The target is a DUF952 domain-containing protein from the Microgenomates group, and the binder is a nanobody.

Target sequence: MKVFHLVRKDDWEKRKDLEYYAPPSLEREGFIHCSTVGQVLATASRRFSGVTDLLILIVNSDKVPTEIVYEDLRGTGEKHPHIYGPLSREAIEKVIAFLCDKDGEFTSLPIELDKYD

Starting nanobody: QVQLQESGGGLVQPGGSLRLSCAASGFTRGIHEFGWFRQAPGKEREFVAASHKFLRITNYADSVKGRFTISTDNAKNTVYLQMNSLNSGDTAVYYCAAGYFTLVIRVRPEEYKYWGQGTQVTVSS

Predicted complex (target, then binder):
């Protein structure tokens, strides 16, 4: 099972060489924000509109030893995967670029994600 | 929006033992760190012990090493402090603290976001 994490390139570059990936949300909120493949476009457009250096981390949930919970903490009507711990380098299967269009909208997934449901 | 409630304090003779408990409630799923601190009258709150669930490490203040043991029951979201060989220098209000994940174990009070109300421990003959 794969889940997908959106991060800006600069934020990833600061953390890519550490033993564990632990974004600020982990300390601040207690979990890492993730998406299913079907949620990636809407999440990127909602949270990262106009961002030209966005990355997608493909996370292998089988290599995450902490809990992954599909939940809707803010009552939006949609559950998102939350990872309640840091990610080892092994859990991060791949890092791919995610480009917006000229209007800053994310309208199609990178072709690398076509093999995920 | 984590709530912490300490219990188990009381009056004990020198050389005695007490076991403190701290139950966490609310949004506890992301809690990976618990700490115990204490504050004697007229003194600043000081570090006693901490436990990091993910890293599986503990840390103790030098003044309590070998006498105090921190432990956790993850199913109950409860942290304990077993205090043995108590002396008058251990008299204080003991506070439980909790935090989400960091890459290092926290030993300073300002590094913890969530605190209990405290429980009094008094060591007197």
């Amino acid at each position: 099972m794969k889940v997908f994490h959106l991060v800006r390139k600069d934020d990833w570059e600061k953390r890519k060489d550490l033993e564990y990936y632990a974004p600020p949300s982990l300390e601040r909120e207690g979990f890492i924000h993730c998406s299913t493949v079907g949620q990636v476009l809407a999440t990127a457009s909602r949270r990262f509109s106009g961002v030209t250096d966005l990355l997608i981390l493909i996370v292998n949930s089988d290599k995450v030893p902490t809990e992954i919970v599909y939940e809707d903490l803010r009552g939006t009507g949609e559950k998102h995967p939350h990872i309640y711990g840091p990610l080892s380098r092994e859990a991060i299967e791949k890092v791919i670029a995610f480009l917006c269009d000229k209007d800053g909208e994310f309208t199609s997934l990178p072709i690398e994600l076509d093999k995920y449901d | 929006q984590v709530q912490l409630q300490e219990s188990g304090g009381g009056l004990v003779q020198p050389g005695g033992s007490l076991r403190l408990s701290c139950a966490a409630s609310g949004f506890t799923r992301g809690i990976h760190e618990f700490g115990w601190f204490r504050q004697a009258p007229g003194k600043e709150r000081e570090f006693v012990a901490a436990s990091h669930k993910f890293l599986r490490i503990t840390n103790y203040a030098d003044s309590v090493k070998g006498r105090f043991t921190i432990s956790t029951d993850n199913a109950k979201n409860t942290v304990y402090l077993q205090m043995n060989s108590l002396n008058s220098g251990d008299t204080a209000v003991y506070y439980c603290a909790a935090g989400y994940f960091t890459l290092v174990i926290r030993v300073r009070p300002e590094e913890y976001k969530y605190w209990g109300q405290g429980t009094q421990v008094t060591v007197s003959s």

Structures and binding changes alike are computed, not measured: each change reflects how a structure prediction model rates that variant's interface. Residues are numbered sequentially along each chain.

Problem: The first design makes one swap in the nanobody's CDR3 loop, Y100F. Tyr100 lies against a charged stretch of the target, touching Glu27, Arg28, Glu29 and Gly30. The swap keeps the aromatic ring and removes only its hydroxyl. What happens to binding?

Solution: The swap comes out ahead in the prediction, so Phe100 is carried forward. It touches the same four target residues as before, so the contacts alone don't account for the gain. One plausible reading is that the hydroxyl finds no partner here, and a polar group without a partner is better left out.

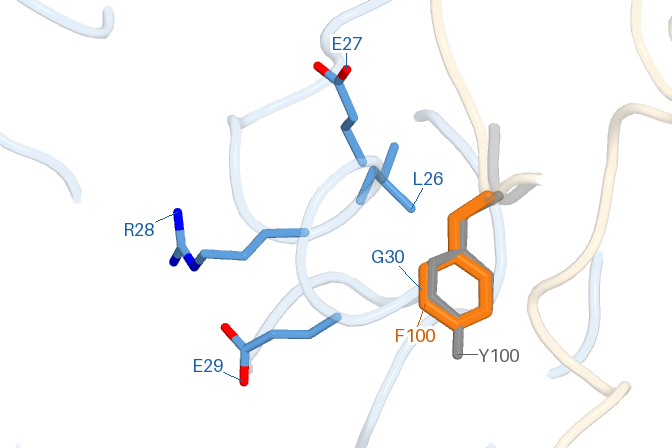
Y100F in close-up, with the old side chain in gray, the new one in orange and the target's Leu26, Glu27, Arg28, Glu29 and Gly30 in blue. The close-ups each come from a single predicted structure, whose polar contacts are dashed; only those that persist from model to model count as bonds in the text.

Problem: The next design changes the same CDR3 position again, with F100L. Phe100 rests on the target's Glu27, Arg28, Glu29 and Gly30. Leucine is also hydrophobic, but it is smaller and has no ring. Is greasiness enough?

Solution: Predicted affinity falls sharply, and Phe100 stays. Leu100 still reaches the target's Glu27, Glu29 and Gly30 but loses Arg28. Elsewhere in the nanobody, Phe101 lets go of the target's Ala22, and Arg106 loses its salt bridge with the target's Glu27. The likely reason is that leucine cannot replace the broad face of an aromatic ring.

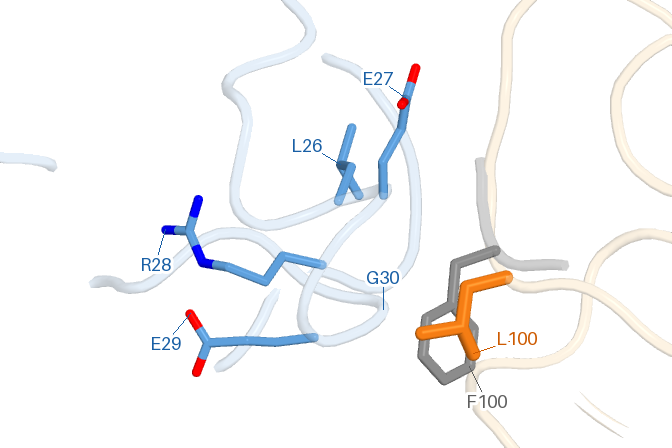
F100L beside the target's Leu26, Glu27, Arg28, Glu29 and Gly30.

Problem: Two neighbors in CDR3 now change together: F101H + T102V. Phe101 packs against the target's Ala22, Leu26 and Pro86, a largely hydrophobic patch, while Thr102 touches the target's Glu27. The swaps put a more polar ring at 101 and a greasier side chain at 102. Does the trade pay?

Solution: It ends far behind the best design so far, which is kept. His101 makes only slight contact with the target's Glu27. Val102 takes over Leu26 and Pro86, and the nanobody's Leu103 gains Pro86, yet neither makes up the difference. Histidine is probably too polar for the patch that Phe101 fills, though the two swaps are not tested apart.

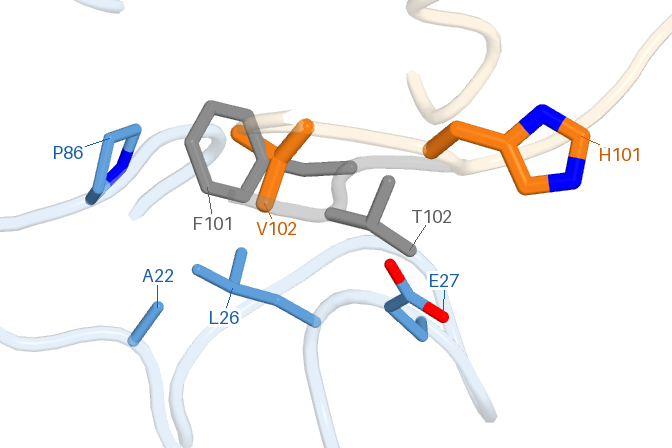
F101H + T102V, shown with the target's Ala22, Leu26, Glu27 and Pro86.

Problem: This design spreads four swaps over three loops: F27I + R29K + F54L + L103D. In CDR1, Phe27 packs on the target's Phe31, Leu73 and Tyr84, and Arg29 lies on Glu67, Val69 and Tyr84 while forming a salt bridge with Glu67. In CDR2, Phe54 covers the target's Tyr20, Thr66 and Pro86. In CDR3, Leu103 sits on Ala22. Can the interface absorb all four?

Solution: The modelled interaction gets much weaker, and none of the swaps is kept. The model cannot settle on a placement for the nanobody, so there are no new contacts to compare. Two aromatic rings are lost and a negative charge replaces a greasy side chain, any of which might hurt, but the design cannot say which matters most.

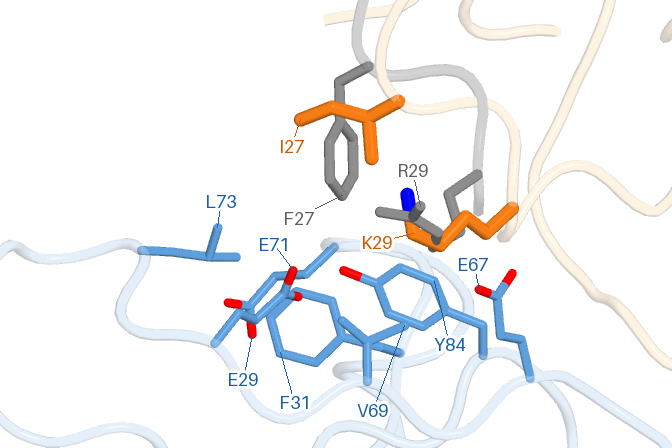
The R29K and F27I swaps, with the target's Glu29, Phe31, Glu67, Val69, Glu71, Leu73 and Tyr84.

Problem: Another group of four follows: F27P + G30T + F54L + F100L. The nanobody's Phe27, Phe54 and Phe100 all pack on the target as already described, and its Gly30, in CDR1, lightly brushes the target's Gly30 and Tyr84. Three aromatic side chains disappear at once, and a glycine gains a side chain. How does binding respond?

Solution: A large predicted loss follows, and the best design so far is unchanged. Again the model finds no placement it trusts, so contacts cannot explain the result residue by residue. F100L alone is already costly in the prediction, which may be part of the answer; the shares of the other three remain unknown.

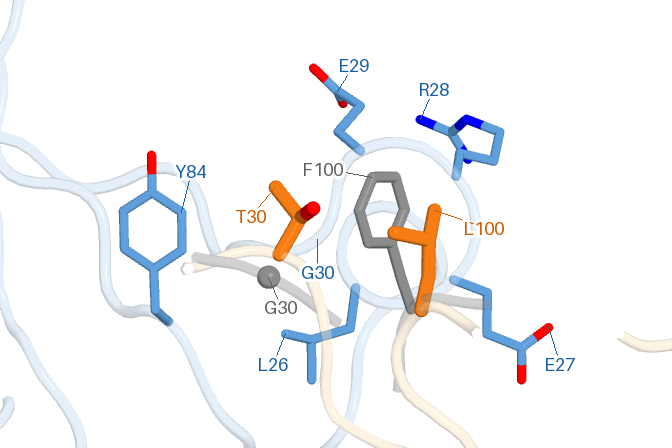
The F100L and G30T swaps near the target's Leu26, Glu27, Arg28, Glu29, Gly30 and Tyr84.

Problem: Here a CDR2 swap and a CDR3 swap come together: R56G + L103Y. Arg56 has no steady contact with the target. Leu103 packs on the target's Ala22. Tyrosine adds both a ring and a hydroxyl at 103. Does the spot have a use for them?

Solution: Predicted affinity rises, and both swaps are carried forward. Tyr103 keeps Ala22, adds the target's Leu18, and its side chain hydrogen-bonds to the backbone of the target's Tyr20 and Ala22. Gly56 still touches nothing. The visible improvement is therefore at 103, where a side chain both aromatic and polar seems to suit the surface, although R56G is not tested alone.

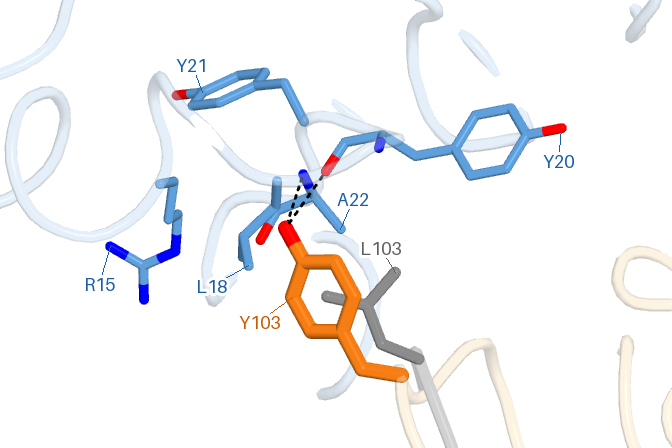
L103Y with the target's Arg15, Leu18, Tyr20, Tyr21 and Ala22.

Problem: Position 100 in CDR3 comes up once more, with F100I. Phe100 still packs on the target's Glu27, Arg28, Glu29 and Gly30. Isoleucine is hydrophobic and branched, but not aromatic. Does it fare any differently from leucine?

Solution: It falls far behind in the prediction, and Phe100 remains. The model no longer places the nanobody with confidence, so no new contacts can be read. The result agrees with the leucine swap: a greasy side chain without a ring does not appear to be enough here.

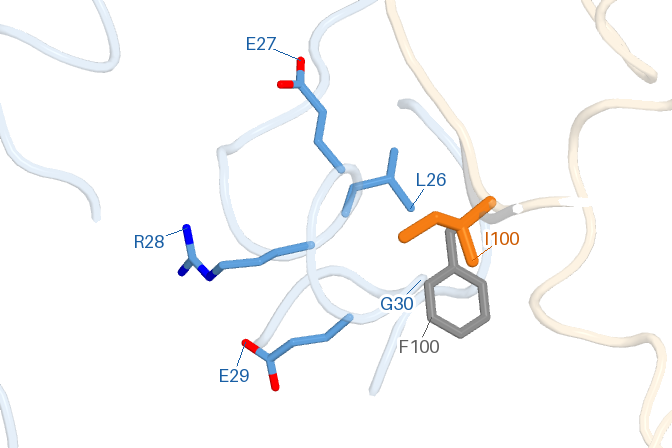
F100I, drawn with the target's Leu26, Glu27, Arg28, Glu29 and Gly30.

Problem: Two CDR1 swaps arrive together: F27I + G30N. Phe27 packs on the target's Phe31 and Tyr84, while the nanobody's Gly30 only grazes the target's Gly30 and Tyr84. Asparagine could offer new polar contacts. Might they offset the loss of a ring?

Solution: They do not; the predicted loss is large, and neither swap is kept. Asn30 does hydrogen-bond to the backbone of the target's Glu29 and packs on Gly30 and Tyr84. But Ile27 has no steady contact, and the nanobody's Thr102 and Arg106 both lose their hold on the target's Glu27. Losing the aromatic contact at 27 probably contributes, though the pair is not separated.

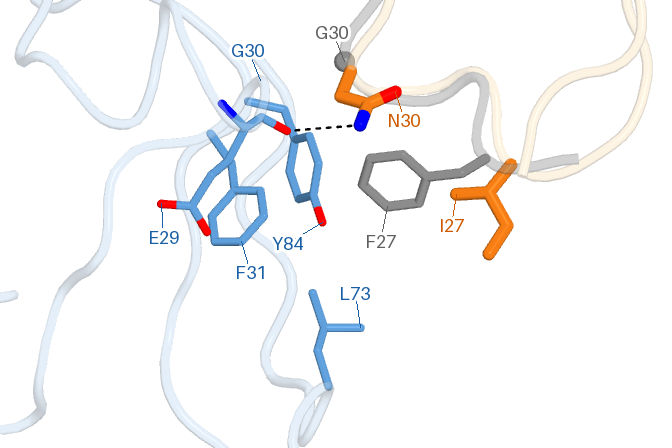
G30N and F27I, with the target's Glu29, Gly30, Phe31, Leu73 and Tyr84.

Problem: A single CDR2 swap comes next, F54Q. Phe54 covers the target's Tyr20, Thr66 and Pro86. Glutamine is a fairly long side chain, but polar and without a ring. Can length stand in for aromatic surface?

Solution: The swap comes out behind, a plain loss rather than a drastic one, and Phe54 stays. Gln54 keeps only Pro86, and the salt bridge between the nanobody's Arg106 and the target's Glu27 also goes. A polar chain is likely a poor match for the mostly hydrophobic contact that phenylalanine makes.

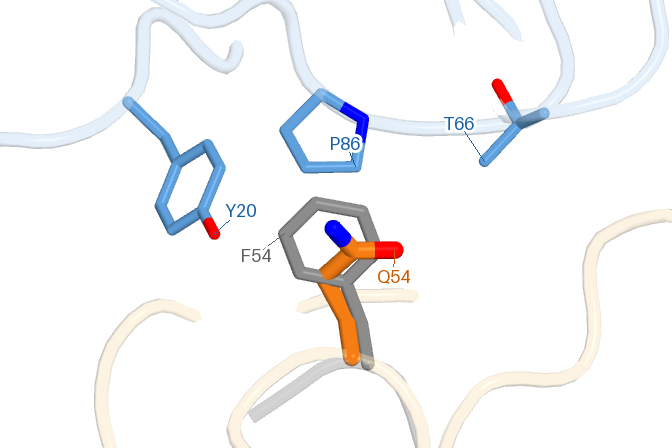
F54Q against the target's Tyr20, Thr66 and Pro86.

Problem: Two arginines become lysines: R29K + R106K. Arg29, in CDR1, packs on the target's Glu67, Val69 and Tyr84 and forms a salt bridge with Glu67. Arg106, in CDR3, forms one with Glu27. The positive charges stay, but their shape changes. Does that matter?

Solution: Hardly at all: predicted binding is about level, and the best design so far keeps its arginines. Lys29 holds the same three packing contacts without the salt bridge, and Lys106 has only a slight touch on Glu27. The nanobody's Leu55 picks up the target's Tyr20. Retaining positive charge near these acidic residues may be why so little changes.

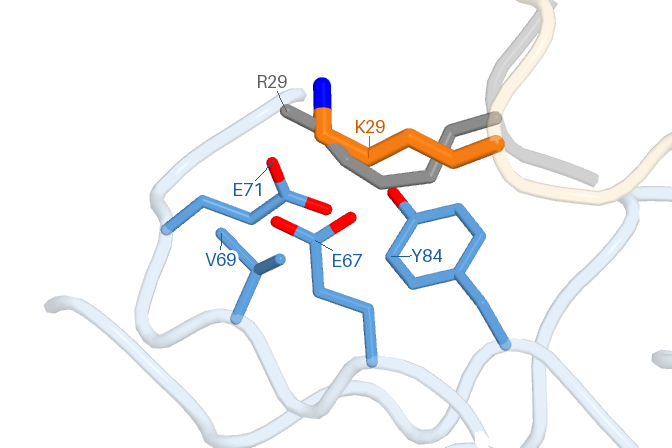
R29K and the target's Glu67, Val69, Glu71 and Tyr84.

Problem: Four swaps are made at once: F34Y + L55F + G99A + T102G. Of the old residues, only Thr102 in CDR3 has a steady contact, with the target's Glu27. Phe34 in CDR1, Leu55 in CDR2 and Gly99 in CDR3 have none. What might this mixture do?

Solution: The modelled interaction gets stronger, and all four swaps are carried forward. Phe55 now packs on the target's Tyr20, while Gly102 gives up the contact with Glu27. Tyr34 and Ala99 still touch nothing steadily. The new aromatic contact at 55 is a reasonable candidate for the gain, but the credit belongs to the group.

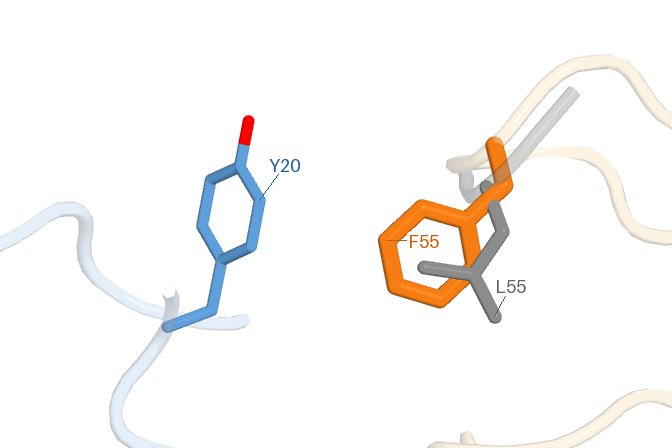
L55F and the target's Tyr20.

Problem: Position 100 in CDR3 now receives a charge, with F100D. Phe100 packs on the target's Glu27, Arg28, Glu29 and Gly30. Aspartate is small and negative, and this stretch holds one positive and two negative residues. Which influence prevails?

Solution: Predicted affinity drops steeply, and Phe100 is retained. No confident placement emerges, so the contacts offer no direct explanation. Aspartate lacks the ring, and its charge is likely to be repelled by the two glutamates.

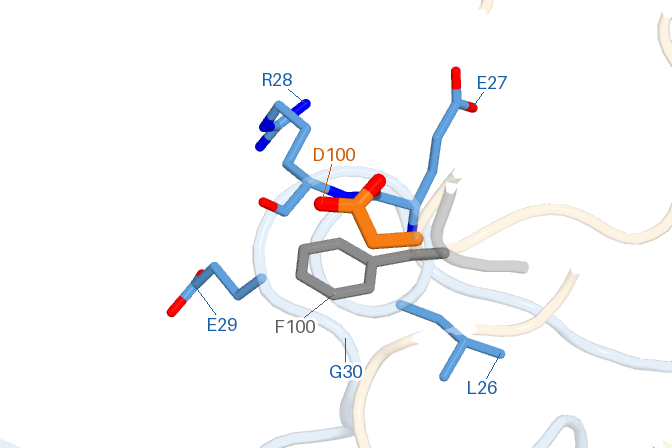
F100D laid onto the earlier design's pose, with the target's Leu26, Glu27, Arg28, Glu29 and Gly30.

Problem: This design pairs a CDR1 swap with a CDR3 swap: G30S + Y103G. The nanobody's Gly30 lightly meets the target's Gly30 and Tyr84. Tyr103 packs on Leu18 and Ala22 and hydrogen-bonds to the backbone of Tyr20 and Ala22. One position gains a small side chain and the other loses its own. Where does the balance fall?

Solution: Far behind, in the prediction, so both original residues stay. Ser30 packs on the target's Gly30 and Tyr84, and the nanobody's Arg29 gains a salt bridge with Glu71. Gly103, however, has no steady contact, and Phe55 loses Tyr20. Removing tyrosine's packing and hydrogen bonds is the likelier cause, though the swaps are not tried singly.

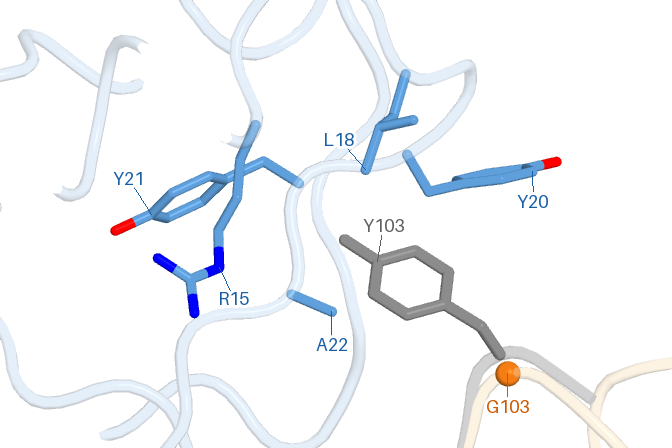
Y103G by the target's Arg15, Leu18, Tyr20, Tyr21 and Ala22.

Problem: Back in CDR3, F101L is made alone. Phe101 packs on the target's Ala22, Leu26 and Pro86. Leucine stays hydrophobic but gives up the ring. Is the patch satisfied?

Solution: There is a large predicted loss, and Phe101 stays. Leu101 keeps only Pro86, and the neighboring Tyr103 loses both Leu18 and its hydrogen bond to the backbone of Tyr20. The smaller side chain probably fills the patch poorly.

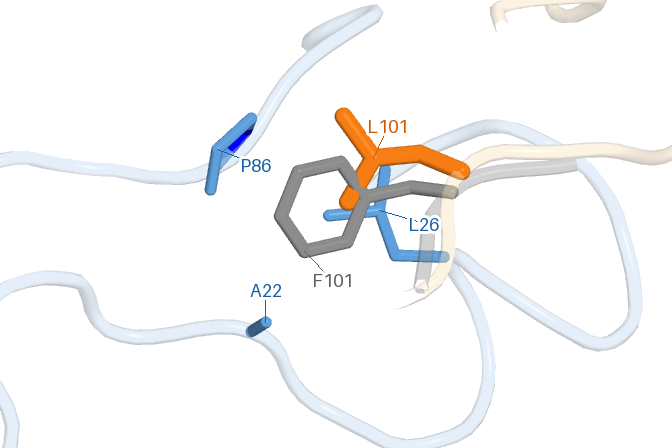
F101L near the target's Ala22, Leu26 and Pro86.

Problem: The same position is then given F101Y. Phe101 touches the target's Ala22, Leu26 and Pro86, and tyrosine keeps the ring while adding a hydroxyl. Is that addition welcome?

Solution: The design comes out behind, though not as far as with leucine, and Phe101 is kept. Tyr101 packs on the same three target residues, so the contacts do not explain the loss. A hydroxyl placed against a hydrophobic patch may carry a cost.

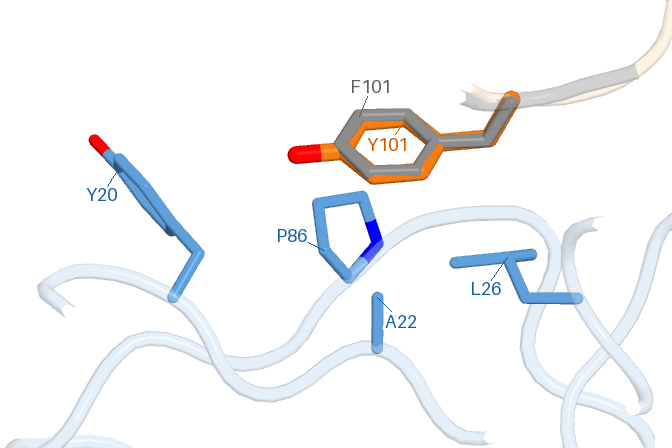
F101Y beside the target's Tyr20, Ala22, Leu26 and Pro86.

The best design overall is the one that gained F34Y + L55F + G99A + T102G, on top of Y100F and R56G + L103Y. It is predicted to bind far better than the starting nanobody.

Final nanobody: QVQLQESGGGLVQPGGSLRLSCAASGFTRGIHEYGWFRQAPGKEREFVAASHKFFGITNYADSVKGRFTISTDNAKNTVYLQMNSLNSGDTAVYYCAAAFFGYVIRVRPEEYKYWGQGTQVTVSS

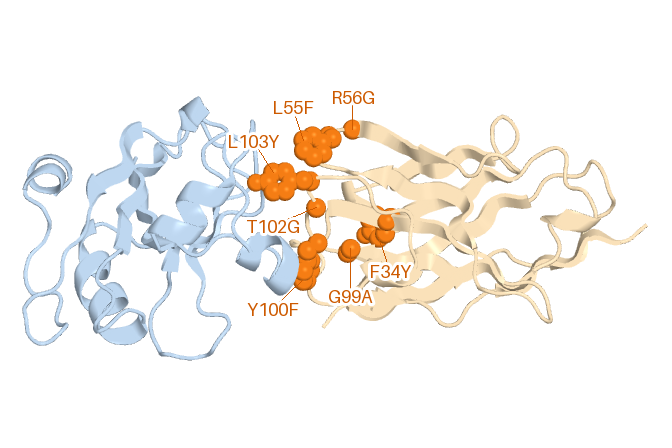
The whole final complex, with the target in pale blue, the nanobody in pale orange and the side chains that differ from the start as orange spheres.

What the predictions favor for this target is a nanobody that presents aromatic side chains from all three loops. The clearest case is CDR3. Position 100 wants phenylalanine against the target's Glu27 to Gly30: tyrosine is weaker, and leucine, isoleucine and aspartate are far worse. Position 101 also wants phenylalanine, on Ala22, Leu26 and Pro86; tyrosine costs something there and leucine much more. Position 103 appears to want tyrosine, which can pack and also hydrogen-bond to the target's backbone, though its swaps always come with others.

In CDR2, phenylalanine at 54 beats glutamine, and phenylalanine at 55 looks helpful beside Tyr20, with its share unproven. In CDR1, every design that replaces Phe27 fares far worse, but always alongside other swaps, so keeping it is the cautious choice. Position 29 suits a positive charge near Glu67, and lysine seems to serve about as well as arginine. The designs that add a side chain at the nanobody's Gly30 all do badly, yet never with that swap alone, so the position stays open. Above all, avoid trading the central rings for smaller, polar or negatively charged side chains.